Designing a helical minibinder against an ester cyclase

The site considered here, on an ester cyclase from Chloroflexota, poses a problem of mixed chemistry. Aromatic and aliphatic side chains lie among polar ones, next to a loop with accessible backbone. A binder has to cover nonpolar surface while compensating any polar group that it takes away from water.

Target sequence: MKAERTRKEDSMQDDARKALACLASEAINTKDLTLLDAHPGFWETRQVFPYLFIGFPDIQDTVEQQTCDGEWVTTRTTMRGTHTGPFMGLAASGKAVTMMTISLDQIIDGKVVEHFGMADWASALSMIGLIPPAPSDPKK

Starting binder, 64 residues long: MSDEEFQALVEKLARQKAEDAKAQRKKELGLSPDAELPEEDKEEIYENALLFVTWIFRQVRPYL

The two are predicted to dock like this:
């Protein structure tokens, strides 16, 4: 009885934590940064996303996979957008970009309190011509 | 590239992004393009632009 309740309670908490870990993606998809305001872990994200949206106003983020371990959720996403706004001195190229992201979120008491994210900016910047393409396949 | 060259590149790009962000904020506030934002706002905009560019360019530095 006690172990069964613990497993059920953990599964419900896992689902709730996974939903909170999607807030950064939801903010991207809706362009509504106020979704992040109650969550201290997103303070940096809150400051930098406006700069992303200037360059890629249509950017969308698809959650591909999540895993949960206690307070921690790992989320893999795919961001897709079109370079239609100014970005780092580069006028809009009209080129499509796709990049994978991975983030690690800590959820405590219904709040995201830490957010650590990595995105494949090497691919995205290469697609819009700001840096050279990375070497492909190991044969190189 | 040296640390000094990398930092100079990041700061140059951050200044460019800050101009984009200032223009966007004026637009959102309904101000003319010629309006001046308060100095505090301009400082915040630059610091956040620097944060954004630094975060991206540290990831791509090996390719530069």
């Amino acid at each position: 009885m006690k172990a069964e309740r613990t497993r059920k309670e953990d599964s419900m908490q896992d689902d709730a934590r996974k939903a909170l870990a999607c807030l950064a993606s939801e903010a991207i998809n809706t362009k509504d940064l106020t979704l992040l305001d109650a969550h201290p872990g997103f303070w940096e994200t809150r400051q930098v996303f406006p700069y992303l949206f200037i360059g890629f106003p249509d950017i969308q983020d698809t959650v591909e996979q999540q895993t949960c371990d206690g307070e921690w959720v790992t989320t893999r996403t795919t961001m897709r957008g079109t370079h239609t706004g100014p970005f780092m001195g580069l006028a809009a190229s009209g080129k499509a970009v796709t990049m994978m992201t991975i983030s690690l979120d800590q959820i405590i008491d219904g709040k995201v309190v830490e957010h650590f994210g990595m995105a494949d900016w090497a691919s995205a910047l290469s697609m819009i011509g700001l840096i050279p393409p990375a070497p492909s396949d190991p044969k190189k | 590239m040296s640390d000094e060259e990398f930092q100079a590149l990041v700061e140059k790009l951050a200044r460019q992004k800050a101009e984009d962000a200032k223009a966007q904020r004026k637009k959102e506030l309904g101000l003319s393009p010629d309006a001046e934002l308060p100095e505090e706002d301009k400082e915040e905009i630059y610091e956040n632009a620097l944060l954004f560019v630094t975060w991206i360019f540290r990831q791509v530095r090996p390719y530069l």

Nothing here comes from an assay: all structures and all effects on binding are predictions of a model.

The binder meets the target with two helices. Helix 1 lies along target Y51, I54 and the loop from P86 to G89. Helix 2 runs across target Q47, V48 and Y51 toward W121 and L125. Each mutant is made from, and compared with, the best design so far, called the template. At first this is the starting binder.

Mutant 1. With F to L at position 52, the complex is predicted to be far looser than with the template. Binder F52, in helix 2, rests among target V48, Y51, L52, F87 and M88, bridging a helix and the loop. With leucine, the model finds no reliable placement for the binder. Leucine is hydrophobic too, so the ring's size and shape probably matter. The template stays.

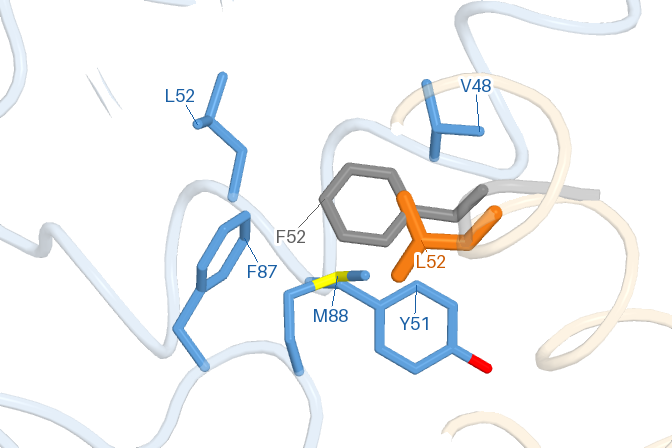
F to L at binder position 52, with the old side chain gray, the new one orange, and target V48, Y51, L52, F87 and M88 blue. Throughout, dashed lines are the polar contacts of just the one model drawn; only those that persist from model to model count as bonds in the text.

Mutant 2. The variant with D to S at position 20, A to G at position 21 and Y to F at position 63 is expected to bind far worse. In the template, these residues touch target P86, Y51 and A122 respectively; the mutant's contacts are uncertain. Glycine may destabilize helix 1, but no single change can be blamed, and none is kept.

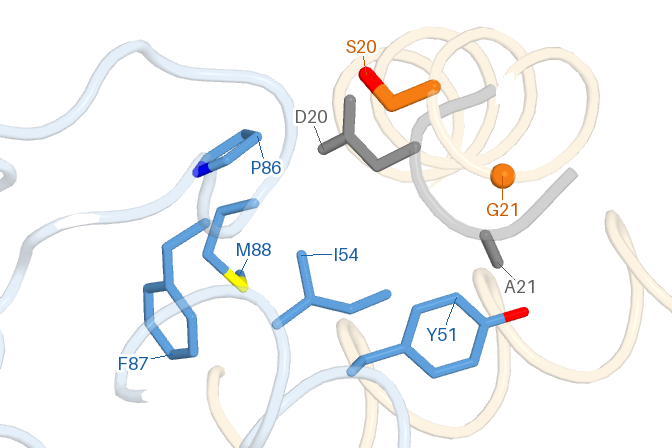
D to S at position 20 and A to G at position 21, with target Y51, I54, P86, F87 and M88.

Mutant 3. In the model, F to M at position 52 seems to hurt binding badly. Where the ring lay between target Y51, F87 and their neighbours, methionine gives no dependable arrangement. A flexible chain apparently replaces a flat ring no better than a branched one does. The binder keeps F52.

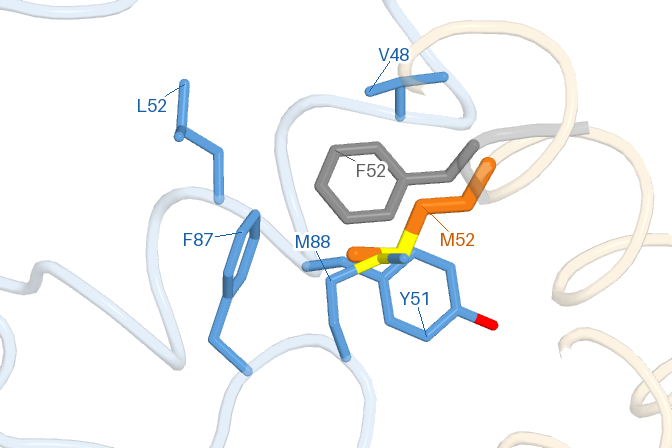
F to M at position 52, with target V48, Y51, L52, F87 and M88.

Mutant 4. With N to L at position 48, the computed complex is far tighter. The asparagine, in helix 2, hydrogen-bonds to target Q47 and lies against Q47 and Y51. Leucine gives up the bond but touches both residues. Elsewhere, binder W55 gains target F49, binder R58 forms a salt bridge with target E44, and binder K17 loses target F87. Nonpolar cover beside the tyrosine is plausibly worth more than a hydrogen bond for which water competes. This mutant becomes the template.

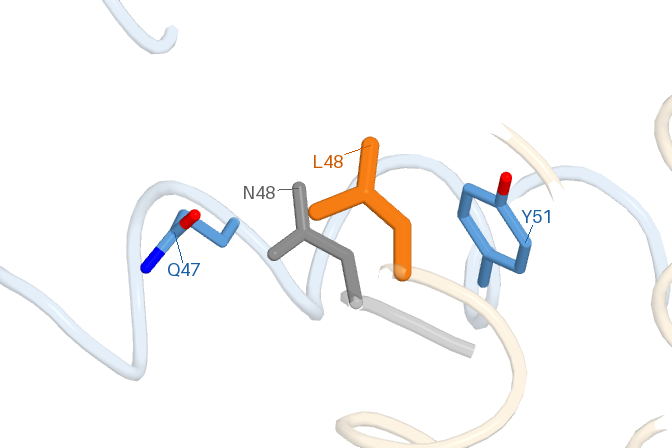
N to L at position 48, with target Q47 and Y51.

Mutant 5. The variant with K to R at position 17, L to Y at position 48 and Q to M at position 59 is predicted to bind far worse. In the template, binder K17 hydrogen-bonds to the target backbone at Y51 and P86, binder Q59 does so at A119, and binder L48 covers target Q47 and Y51. The mutant cannot be placed with confidence, so the cause is unresolved. All three changes are dropped.

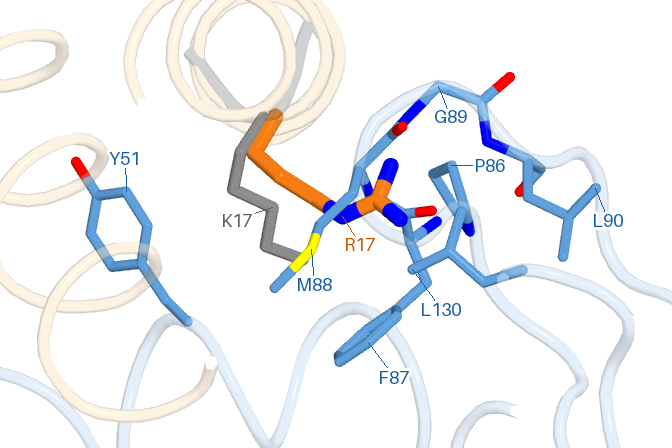
K to R at position 17, with the mutant laid onto the earlier design's pose near target Y51, P86, F87 and M88.

Mutant 6. Together, L to M at position 13, K to R at position 17 and F to L at position 52 seem to hurt predicted binding severely. All three original residues touch target M88, and no trustworthy pose emerges without them. The change at position 52 was damaging alone and may suffice here, so little is learned about the others. The template stands.

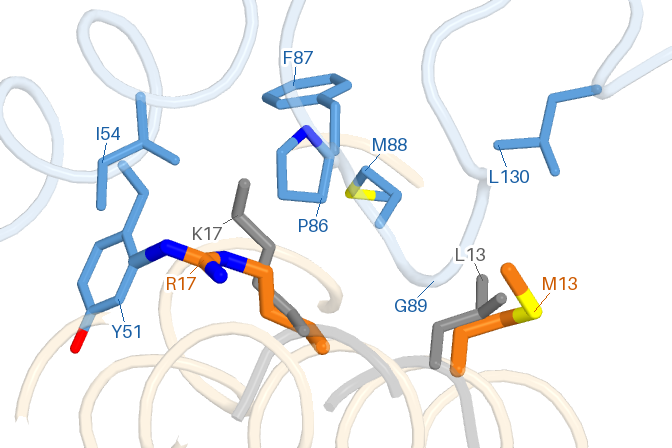
K to R at position 17 and L to M at position 13, with target Y51, I54, P86 to G89 and L130.

Mutant 7. With D to E at position 20, the modelled complex is tighter. The aspartate, in helix 1, touches target P86 and hydrogen-bonds to the backbone of F87 and M88. Glutamate lies along target P86, F87 and M88 and bonds to the backbone of M88 and G89. Its extra methylene probably lets it cover more of the loop while still reaching backbone NH groups. Binder I56 also gains target F87, while binder K17 loses its bond to target P86. The change is carried forward.

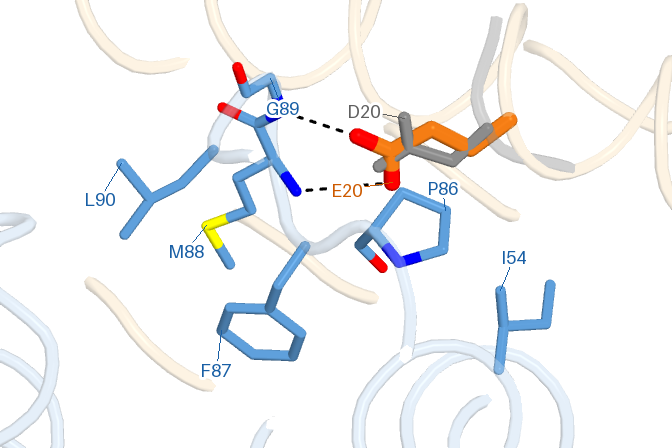
D to E at position 20, with target I54 and P86 to L90.

Mutant 8. The variant with L to Y at position 48 is expected to bind worse. Tyrosine keeps target Q47 and Y51 and adds W43, but nearby contacts shift: binder L51 trades target Q47 for E44, and binder W55 loses target E44 and V48. The larger ring may unsettle helix 2, costing more than its added contact returns. Leucine stays.

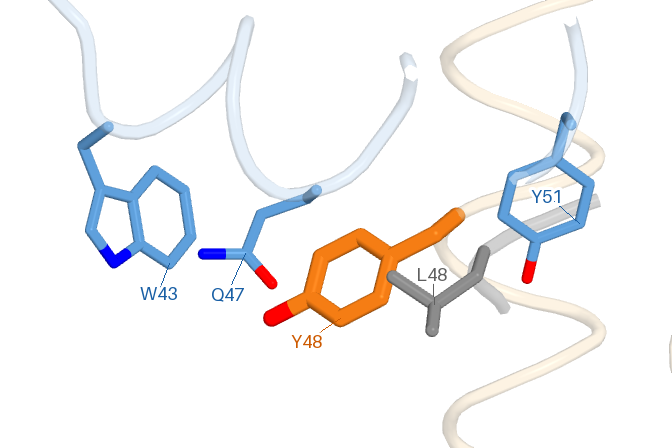
L to Y at position 48, with target W43, Q47 and Y51.

Mutant 9. By prediction, I to W at position 56 hurts binding greatly. The isoleucine, in helix 2, sits between target F87, M88 and W121, whereas the mutant has no well-defined bound position. The indole is probably too large for that space, and the change is discarded.

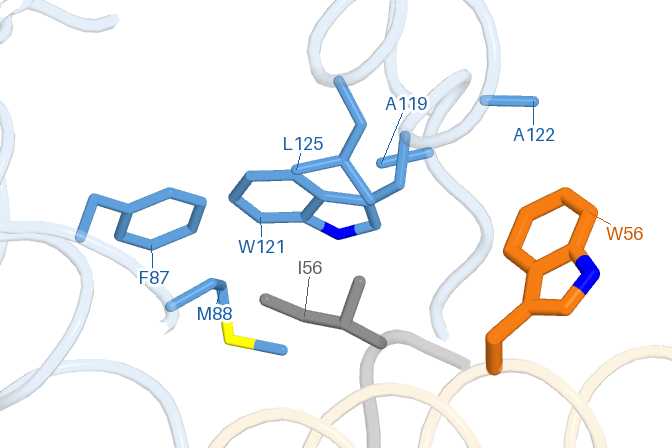
I to W at position 56, with target F87, M88, W121 and L125.

Mutant 10. With Q to M at position 16, the complex is predicted to be about as tight as with the template. Both side chains reach from helix 1 to target M88 and G89. Their similar length may matter more here than their different polarity. The template keeps glutamine.

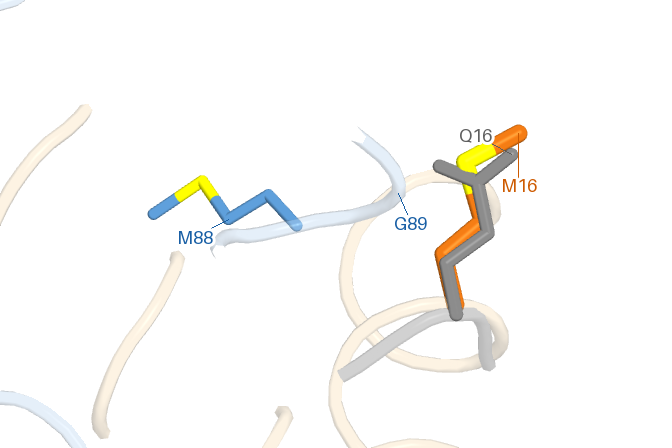
Q to M at position 16, with target M88 and G89.

Mutant 11. The variant with K to A at position 17 is computed to bind better. The lysine, in helix 1, hydrogen-bonds to the backbone of target Y51 and leans on Y51 and M88; alanine only grazes them. Binder L51 gains target E44, but the salt bridge from binder R58 disappears, as do the contacts of binder W55 and I56 with target F49 and F87 respectively. These contacts do not explain the gain. Possibly it is costly to confine a long, charged side chain here. The mutant becomes the template.

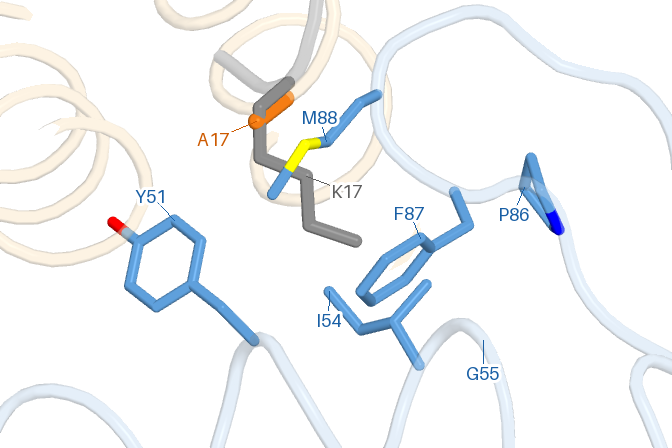
K to A at position 17, with target Y51, I54, G55 and P86 to M88.

Mutant 12. In the model, F to Y at position 52 seems to hurt binding badly. Tyrosine meets the same target residues as phenylalanine, and only the contact of binder I56 with target M88 is lost, which hardly accounts for so large an effect. The added hydroxyl may be buried without a partner, or may crowd a close fit. Phenylalanine remains.

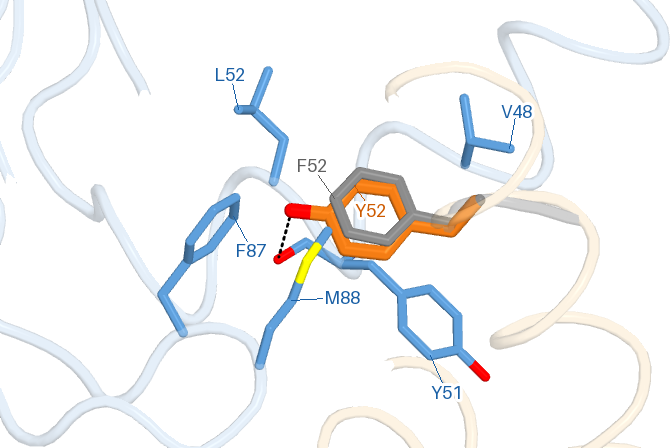
F to Y at position 52, with target V48, Y51, L52, F87 and M88.

Mutant 13. With Q to Y at position 24, the predicted complex is far looser. The glutamine, in helix 1, touches target I54, and tyrosine adds P50. On helix 2, however, binder L51 loses target V48, binder F52 loses target L52, and binder Q59 loses its bond to target A119. Bulk on one helix may tilt the other away. The template is unchanged.

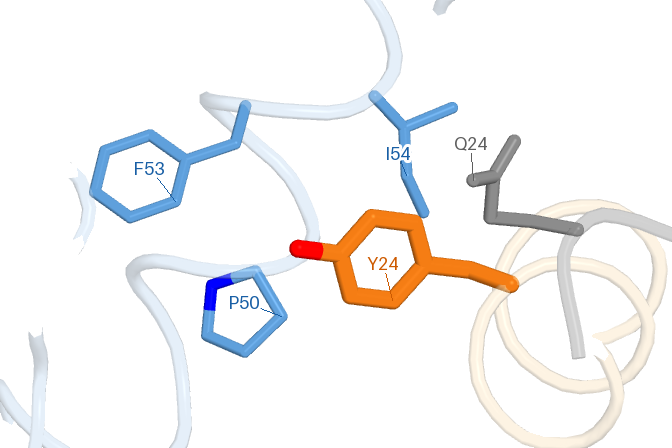
Q to Y at position 24, with target P50, F53 and I54.

Mutant 14. The variant with I to L at position 45 is expected to bind about equally well. This helix 2 residue hydrogen-bonds to target Y51 through its own backbone in both designs, which probably explains why a similar side chain makes little difference. Isoleucine is retained.

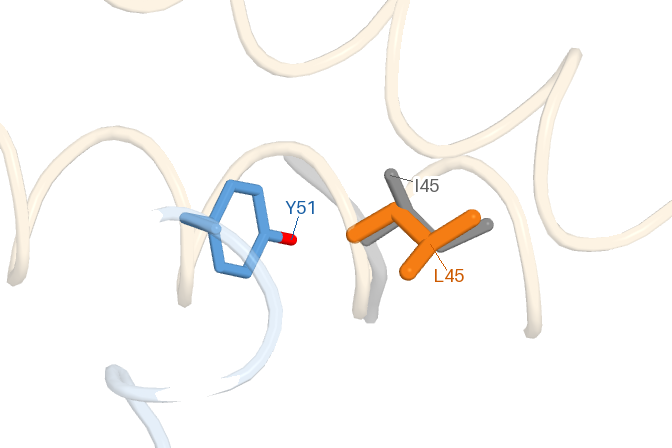
I to L at position 45, with target Y51.

Mutant 15. A to F at position 17 seems to hurt modelled binding severely. Alanine scarcely reaches the target, while phenylalanine contacts target Y51, I54, F87 and M88. Yet binder Q16 loses target M88, and binder E20 loses its packing against target F87 and M88. The ring appears to displace its neighbours from the loop, which fits the preference for alanine over lysine. Alanine stays.

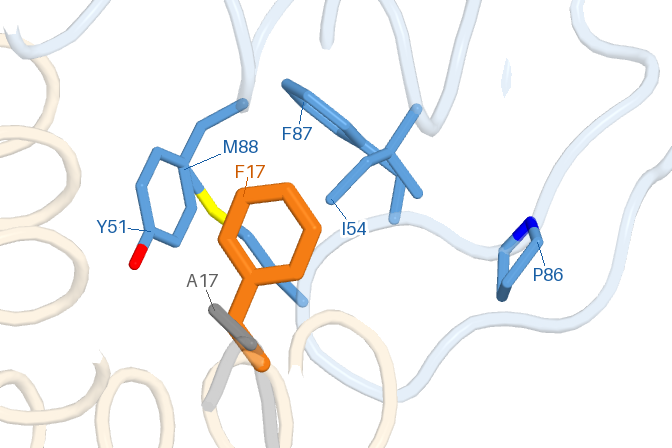
A to F at position 17, with target Y51, I54 and P86 to M88.

Mutant 16. With E to L at position 20, the computed complex is far looser. Glutamate hydrogen-bonds to the backbone of target M88 and G89, which a leucine side chain cannot do, and the model no longer settles on a pose. This loop probably needs a hydrogen-bond acceptor with enough reach. Glutamate is kept.

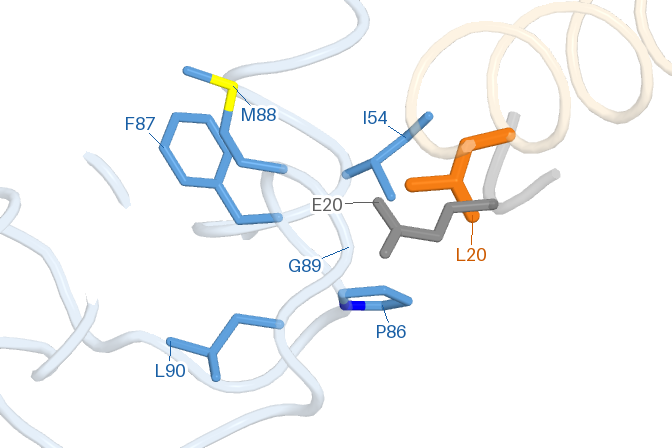
E to L at position 20, with target I54 and P86 to L90.

Mutant 17. The variant with Q to N at position 16, E to R at position 47 and W to M at position 55 is predicted to bind better. Binder N16 keeps contact with target M88 and G89 and adds a hydrogen bond to the M88 backbone. In helix 2, R47 just brushes target Q47, where the glutamate had no steady contact, and binder M55 rests on target V48, where the tryptophan met target W121. Binder I56 loses target M88. The new bond may help, but no change is tested alone. All three enter the template.

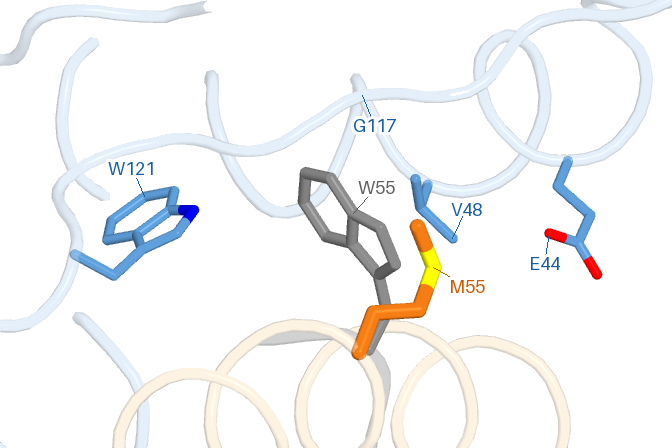
W to M at position 55, with target E44, V48, G117 and W121.

Mutant 18. By prediction, A to E at position 49 hurts binding greatly. Both residues reach from helix 2 to target Y51, but with glutamate the backbone of binder I45 loses its bond to that tyrosine, and binder E20 loses its packing against target F87 and M88. A larger, charged group probably fits poorly so close to the ring. The change is dropped.

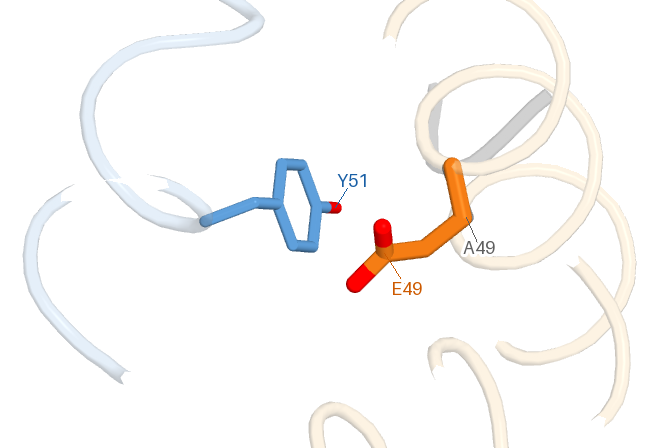
A to E at position 49, with target Y51.

The best design overall is mutant 17, which differs from the start by carrying N16, A17, E20, R47, L48 and M55. It is predicted to bind far better than the starting binder, and its interface is modelled with confidence.

Final sequence: MSDEEFQALVEKLARNAAEEAKAQRKKELGLSPDAELPEEDKEEIYRLALLFVTMIFRQVRPYL

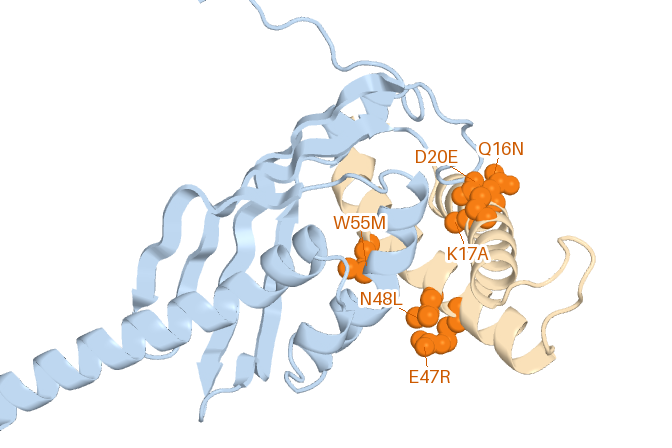
The whole final complex, with the target pale blue, the binder pale orange, and side chains that differ from the start as orange spheres.

On binder helix 2, the predictions favor closely fitted nonpolar side chains: phenylalanine at 52, between the target's Y51 helix and M88 loop, leucine at 48, alanine at 49 and isoleucine at 56. Binder F57 and V60 extend this surface toward target L125, though neither is varied. On helix 1, they favor a small residue at 17 and glutamate at 20 to reach the target loop's backbone. Binder positions 16 and 45 tolerate the similarly sized replacements tried, while N16, R47 and M55 are supported only as a set.

The predictions argue against leucine, methionine or even tyrosine at binder position 52, against aromatic bulk at 17, 24, 48 and 56, against glutamate at 49, and against a nonpolar replacement at 20. For this target, they favor side chains that fit their own place and leave their neighbours' packing largely intact, even when a larger residue would touch more of the surface.